Scientist: A methionine sits at the heart of this site, with leucine, tyrosine and acidic residues around it. The target is an acyl carrier protein from an unclassified Candidatus Epulonipiscium.

Target sequence: MTFDKVKEIISNNLNIPISKIKLKSRLLHDFNADSLDLYQIVMNIEMDFDFEIDEKDIYKIKRVQDIVFIIDDKLSTDIDKKTENF

Starting minibinder, our first parent sequence: PSPFVRRLAPRIMHPVRTEAPPLLPHGDELERLIRSIGSDEKAMEFLGLFKDFIHGTAGMTDAEMAAAFPEFLRQARARLVN

Predicted starting complex, target first:
């Protein structure tokens, strides 16, 4: 699940228990994540999922759910480019 | 360097948020070090080292942090080559 993977990445990079990470959590205000923290999380995602997140999308990230939406959108686009099984 | 490694330098040197780190001397040296990184895993390691340096020097004056930066670069280069 995308949210479960995102929780793991945030937990590891920010040293926050997974149980405190909610979809609506604010990275800056709730976790004190600065720009370097954000880029560490973003680049970890880019490596794990093997895609690039555009700078314009990174600029808009405020909540954990924004990250989940970016990942799900990219995964949906990749599935559309491949023949569907079924 | 890989496209992943190439994205590292602008993110460190020109962050999307308006708040930037204190002025760092040796910006050309920093950029050259980053471009010499040979793997995505080492790029992630460097980002962690850089973050730790910036956070660890947050209580310093700009002059004190700038004086510590050349040794950080030397240590980071030594680690990335190995």
């Amino acid at each position: 699940m995308t949210f479960d993977k995102v929780k793991e990445i945030i937990s590891n990079n920010l040293n926050i228990p997974i149980s405190k990470i909610k979809l609506k959590s604010r990275l800056l205000h709730d976790f004190n994540a600065d720009s370097l923290d954000l880029y560490q999380i973003v680049m970890n995602i880019e490596m794990d999922f093997d895609f690039e997140i555009d700078e314009k999308d990174i600029y808009k990230i405020k909540r954990v759910q924004d990250i989940v939406f970016i990942i799900d959108d990219k995964l949906s686009t990749d599935i559309d480019k491949k023949t569907e099984n079924f | 360097p890989s496209p992943f490694v190439r994205r590292l330098a602008p993110r460190i040197m020109h962050p999307v948020r308006t708040e930037a780190p204190p002025l760092l001397p040796h910006g050309d040296e920093l950029e050259r070090l980053i471009r010499s990184i040979g793997s995505d895993e080492k790029a992630m390691e460097f980002l962690g080292l850089f973050k730790d340096f910036i956070h660890g020097t947050a209580g310093m004056t700009d002059a004190e942090m700038a004086a510590a930066f050349p040794e950080f670069l030397r240590q980071a280069r030594a680690r990335l080559v190995n």

How do they meet?

Colleague: That methionine is the target's M43. Binder helix 1 lies against it and reaches target Y39, E46, E52 and E55, while helix 3 runs from target M47 to L36 and D34. All the structures and binding changes here come from prediction, with nothing measured.

Scientist: What does T18H do?

Colleague: Computed binding goes up. Neither threonine nor histidine at this helix 1 position keeps steady contact with the target, so the effect may be indirect. Binder V16 shifts its backbone hydrogen bond from target Y39 to S35, and binder R17 settles against target L28. T18H joins the parent sequence.

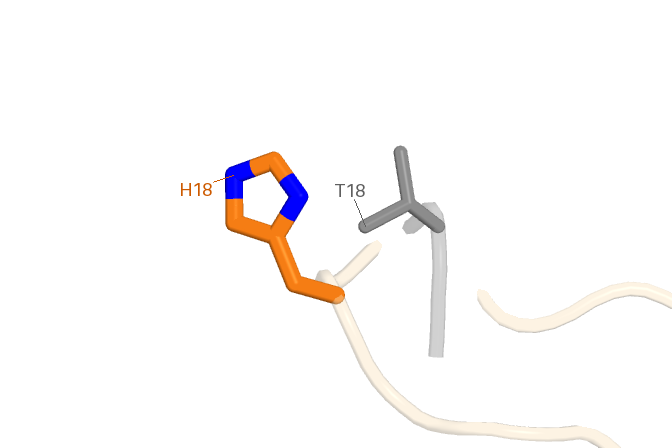
T18H, with the old side chain gray and the new one orange; target residues, blue in these close-ups, are too distant to be drawn. In every panel, a dashed line is a polar contact in that particular model; the description keeps to bonds found in a majority of the models.

Scientist: And R11M+M44S?

Colleague: Computed binding goes down sharply, and the binder has no reliable placement. In helix 1, its R11 forms salt bridges with target E46 and E55, hydrogen-bonds to the I53 backbone and lies against Y39 and M43. In helix 3, its M44 rests on target M43, N44 and M47. Losing either the charge or the hydrophobic reach could explain the result.

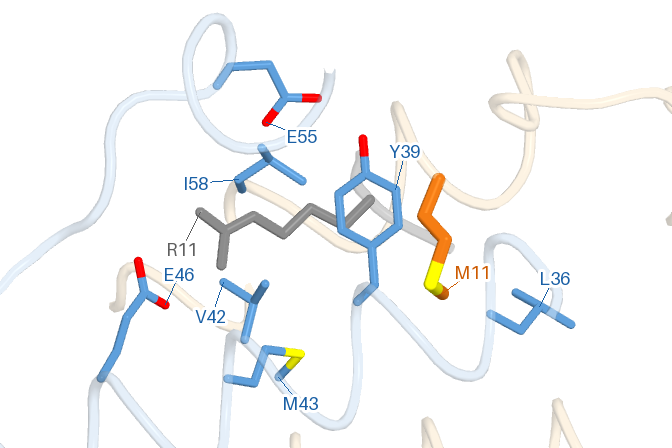
R11M, with target residues including Y39, M43, E46 and E55.

Scientist: How about E19K+D40N?

Colleague: That variant also takes computed binding far down. Binder E19 in helix 1 hydrogen-bonds to the side chain and backbone of target S35, whereas lysine merely rests against D34. In helix 3, asparagine at 40 only grazes target M47, which aspartate touches more fully. Losing an acceptor for the serine is a plausible cost, though the mutations aren't separated.

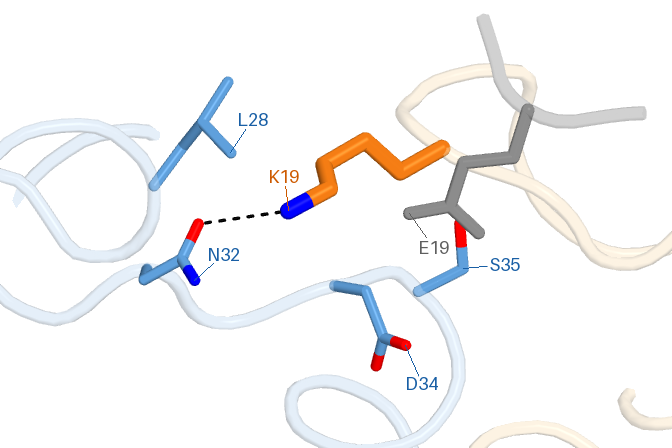
E19K beside target L28, N32, D34 and S35.

Scientist: What happens with R6Q+H55R?

Colleague: Computed binding goes down. Binder position 6 in helix 1 stays clear of the target either way. In helix 3, arginine replaces H55's hydrogen bond to target D34 with salt bridges to D34 and D37. That looks favorable, so the contacts don't account for the decline.

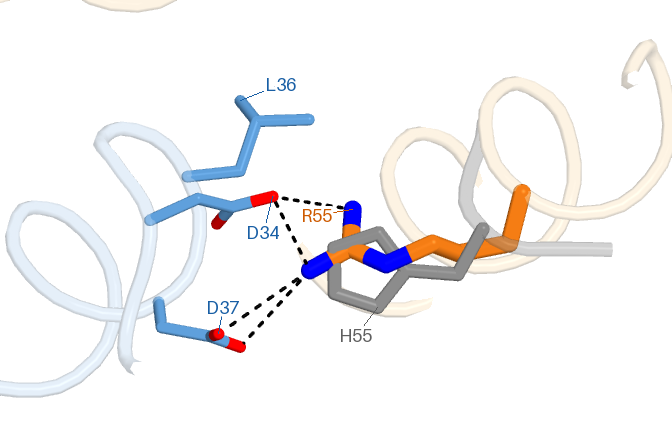
H55R near target D34, L36 and D37.

Scientist: What about E41V+M44Q?

Colleague: Computed binding goes down a long way. Binder E41 in helix 3 just brushes target M47, and valine loses that touch. Glutamine at 44 hydrogen-bonds to target N44 and still meets M47, but no longer covers M43. Binder R11 and R17 lose some packing too. A polar amide may be a poor substitute for methionine against this greasy patch.

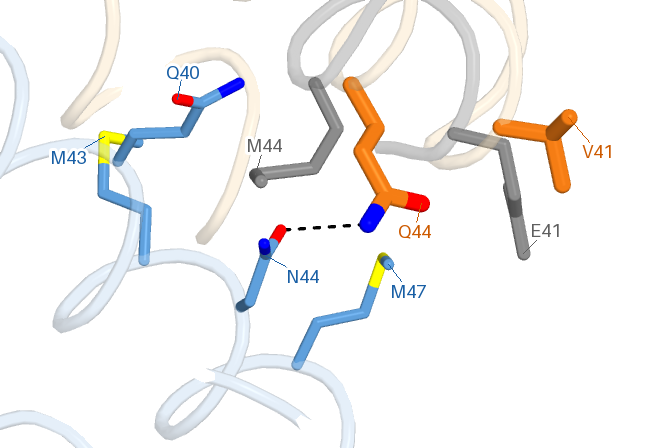
M44Q and E41V with target Q40, M43, N44 and M47.

Scientist: And R7H+E19Q?

Colleague: Down goes computed binding, by a wide margin, leaving no trustworthy arrangement to inspect. The parent sequence uses R7 in helix 1 for salt bridges to target E46 and E52, and E19 for hydrogen bonds to target S35. Both charges disappear together, so I can't assign the loss to either position.

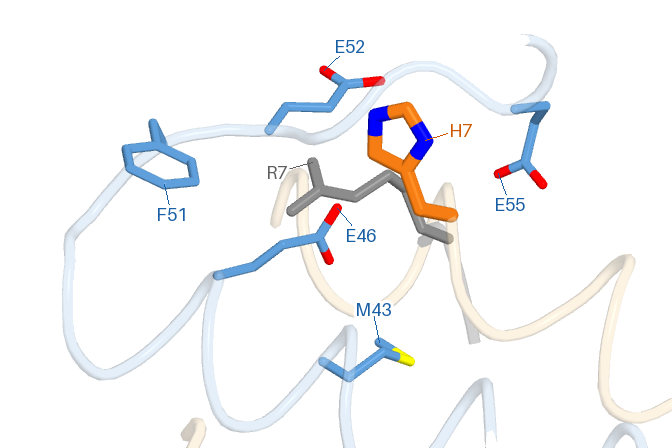
R7H laid onto the earlier design's pose, near target M43, E46, E52 and E55.

Scientist: What comes of L47P+F50L?

Colleague: Computed binding goes down steeply, and the complex is again uncertain. Both positions are in binder helix 3, where L47 lies against target Q40 and M43, and F50 against L36. Proline lacks the backbone NH that a helix uses for hydrogen bonding, so it may distort this face, while the smaller leucine may cover target L36 less well.

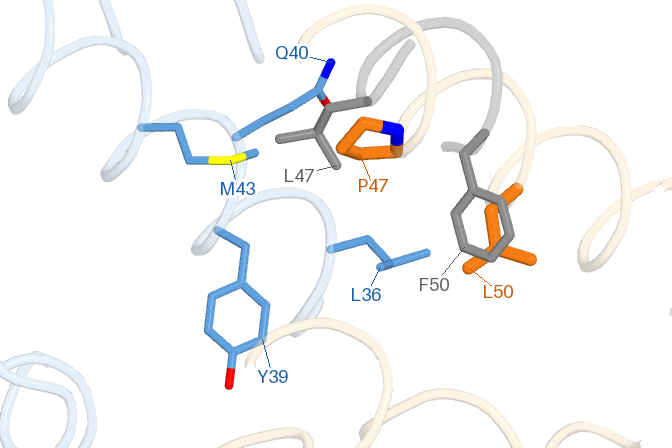
L47P and F50L with target L36, Y39, Q40 and M43.

Scientist: How does R11K+K51Y fare?

Colleague: Computed binding goes far down, and the binder docks differently. In the parent sequence, K51 in helix 3 pairs with target D37, hydrogen-bonds to Q40 and the N13 backbone, and touches L36. Tyrosine instead sits among target Y39, V42, E55 and I58, hydrogen-bonding to E46 and the I53 backbone. That is roughly where binder R11 used to be, and K11 now pairs with target D34. The new contacts apparently don't make up for the old arrangement.

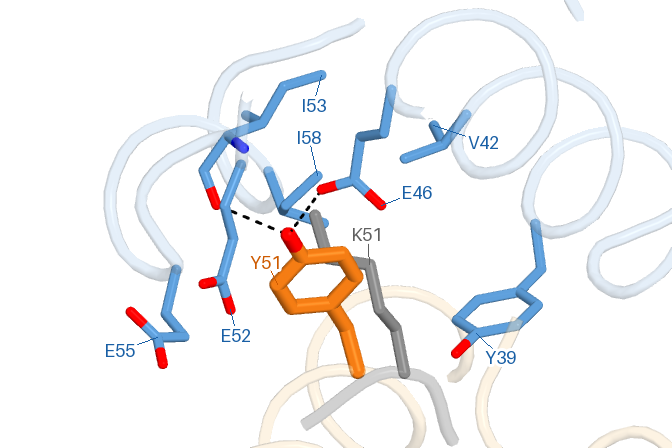
K51Y with the old binder laid onto the new pose, among target residues including Y39, V42, E46 and I58.

Scientist: What does R7K+D40E give?

Colleague: Computed binding goes down heavily, although both mutations conserve charge. Lysine at binder position 7 keeps the salt bridges to target E46 and E52, losing only the packing against E52. Glutamate at 40 skims target M47. These modest differences don't explain so large a drop.

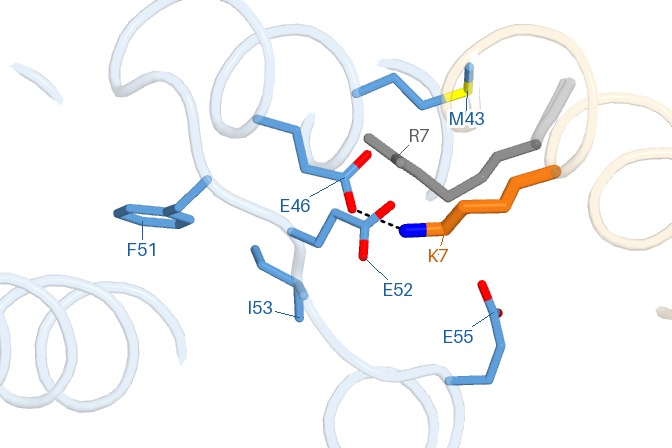
R7K with target residues including E46, F51, E52 and E55.

Scientist: And M44Q+L47H?

Colleague: Computed binding goes down drastically, with no dependable docking. Binder M44 and L47 both cover target M43 in the parent sequence, and both become more polar. My inference is that this patch prefers hydrocarbon and sulfur to groups that need hydrogen-bond partners.

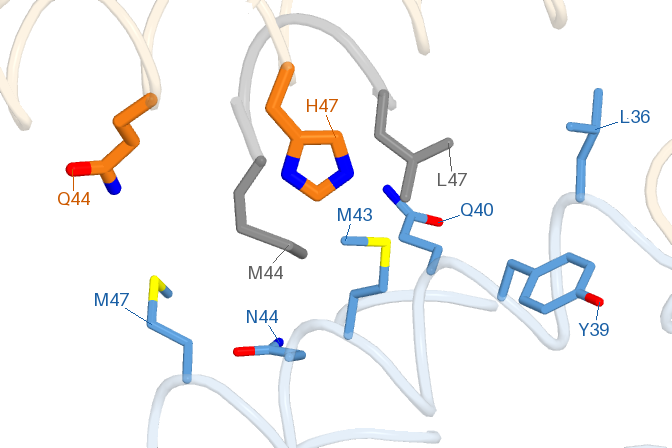
L47H and M44Q laid onto the earlier design's pose, near target Q40, M43, N44 and M47.

Scientist: What about P10R+P15V?

Colleague: Here computed binding goes up. Both positions are in binder helix 1. P10 has no lasting target contact, while arginine lightly touches target E52 and E55. P15 only brushes target S35 and Y59, while valine nestles against L36 and Y39. Binder V16 gives up target S35, and binder F4 gives up E46. Hydrophobic cover, charge complementarity or removing prolines could each contribute. Both mutations enter the parent sequence, alongside T18H.

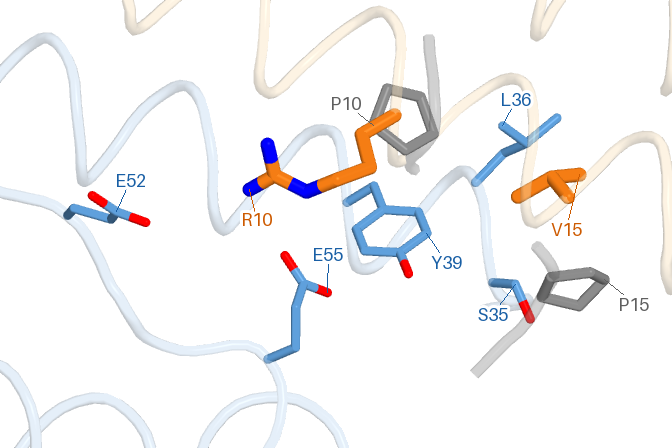
P15V and P10R with target S35, L36, Y39, E52 and E55.

Scientist: What does D40E do alone?

Colleague: Computed binding stays about level. Aspartate now only grazes target M47, and the longer glutamate rests against it, with no evident benefit. This points toward R7K in the earlier pair, though the parent sequence has changed since then. D40 stays.

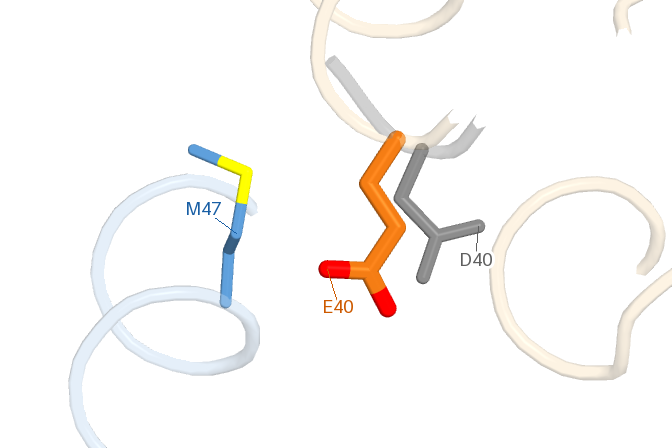
D40E beside target M47.

Scientist: And R7Y?

Colleague: This mutation alone sends computed binding far down. Tyrosine touches and hydrogen-bonds to target E52, but the salt bridges to E46 and E52 are gone. Either the missing charge or an awkward fit for the rigid ring could be responsible.

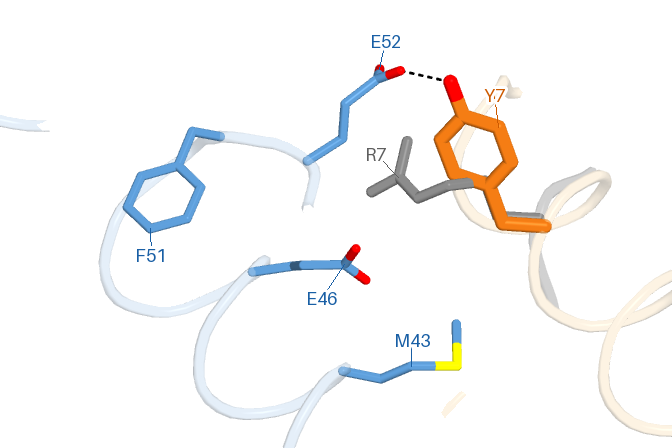
R7Y near target M43, E46, F51 and E52.

Scientist: How about K51T?

Colleague: Computed binding hardly moves. Threonine still touches target L36 and Q40, but forfeits the salt bridge to D37 and the hydrogen bonds to Q40 and N13. Lysine's polar network therefore seems dispensable here, perhaps because water can satisfy those groups about as well. The parent sequence keeps K51.

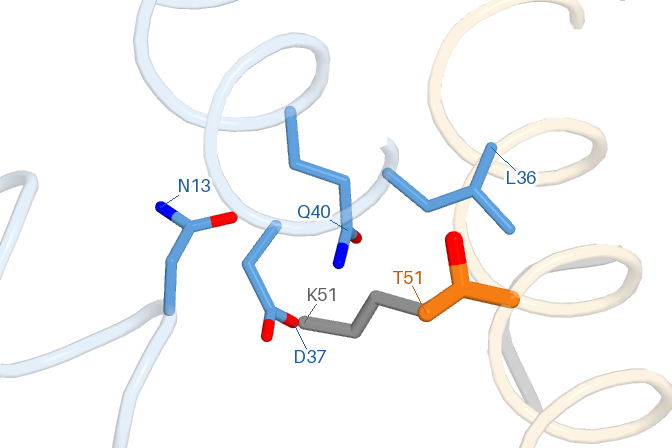
K51T with target N13, L36, D37 and Q40.

Scientist: What happens with R7N?

Colleague: Computed binding is essentially unchanged, and R7 stays. Asparagine hydrogen-bonds to target E52 without any salt bridge, so lost charge alone can't explain the tyrosine result. Ring shape may matter, which would also fit the histidine variant, but the lysine variant remains unexplained.

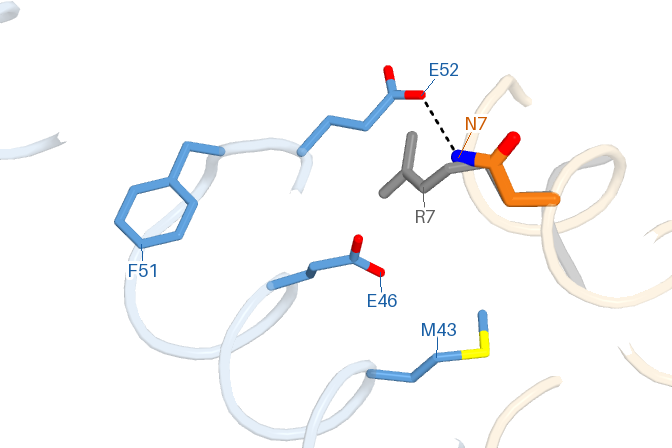
R7N near target M43, E46, F51 and E52.

Scientist: And G48A+I54T?

Colleague: Computed binding holds roughly steady. In binder helix 3, alanine at 48 skims target Q40 just as glycine does. Threonine at 54 keeps isoleucine's contact with target L36, perhaps because it is similarly branched and retains a methyl group. Neither mutation is carried forward.

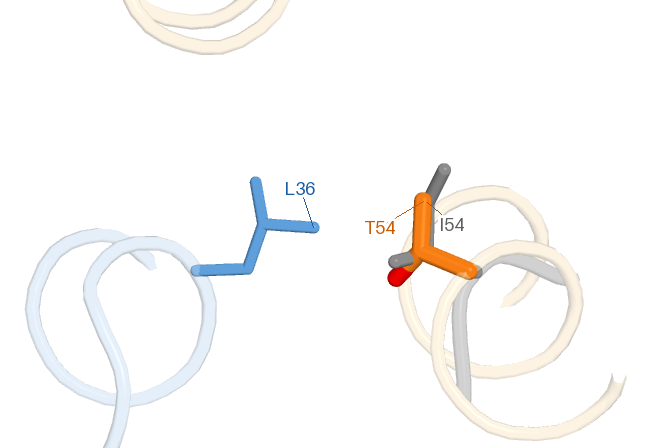
I54T beside target L36.

Scientist: What does F4D+M44T do?

Colleague: It takes computed binding down substantially. Binder F4 in helix 1 covers target M43 and M47, whereas aspartate scarcely reaches M43. Threonine at 44 leaves target M43 and only brushes N44 and M47. Binder L47 picks up target Y39, but that apparently can't offset uncovering the methionines from both helices.

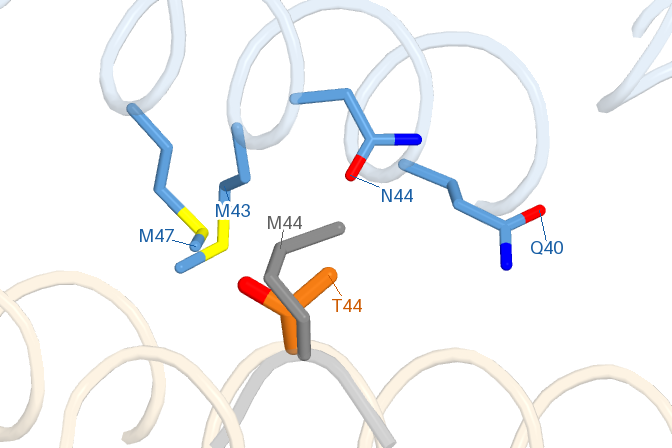
M44T with target Q40, M43, N44 and M47.

Scientist: And R11K+K51N?

Colleague: Computed binding goes down a great deal. Lysine at 11 keeps the salt bridge to target E46 and touches Y39 and M43, but loses E55 and the I53 backbone bond. Asparagine at 51 still meets target L36 and hydrogen-bonds to D37 and Q40. Since threonine is tolerated at 51, I suspect R11K: arginine's broad guanidinium can reach several acceptors more readily than lysine's amine. No variant tests it alone, though.

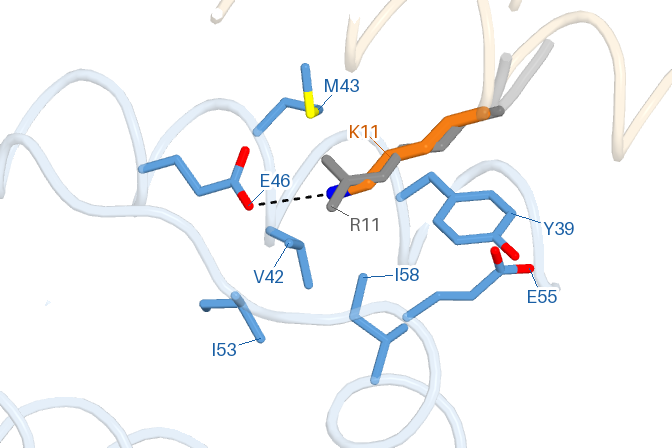
R11K among target residues including Y39, M43, E46, I53 and E55.

Scientist: Which design comes out best overall?

Colleague: The one carrying P10R+P15V+T18H. Its computed binding is far above the starting design's, and its interface is predicted with confidence.

Final sequence: PSPFVRRLARRIMHVVRHEAPPLLPHGDELERLIRSIGSDEKAMEFLGLFKDFIHGTAGMTDAEMAAAFPEFLRQARARLVN

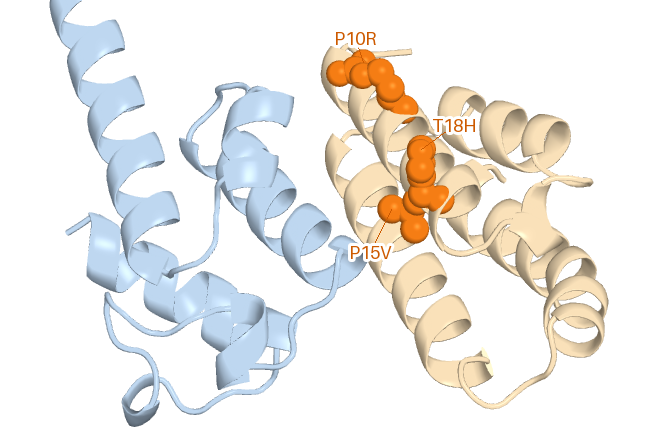
The final complex, with the target pale blue, the binder pale orange and side chains that differ from the start as orange spheres.

Scientist: So what does this target want from a binder?

Colleague: The predictions favor hydrophobic cover for its central patch, with suitably shaped polar groups around it. Binder F4, L8, M44 and L47 surround target M43, with F4 and M44 also covering M47. Binder V15, F50 and I54 meet target L36, and V15 reaches Y39 too. Arginine at binder position 11 is favored for linking target E46, E55 and the I53 backbone, and glutamate at 19 for accepting a hydrogen bond from target S35. Much of this rests on paired mutations, so individual contributions are uncertain. The favored design also has H18 and R10, despite their having little or no direct contact.

There is predicted latitude on the binder for glutamate at 40, threonine at 51, and alanine at 48 together with threonine at 54. Position 7 accepts arginine or asparagine. The predictions argue against tyrosine there, and against variants that replace R11 or E19, put small or polar side chains over the target's methionines, or bring proline into helix 3. Extra salt bridges, by themselves, are no assurance of better computed binding.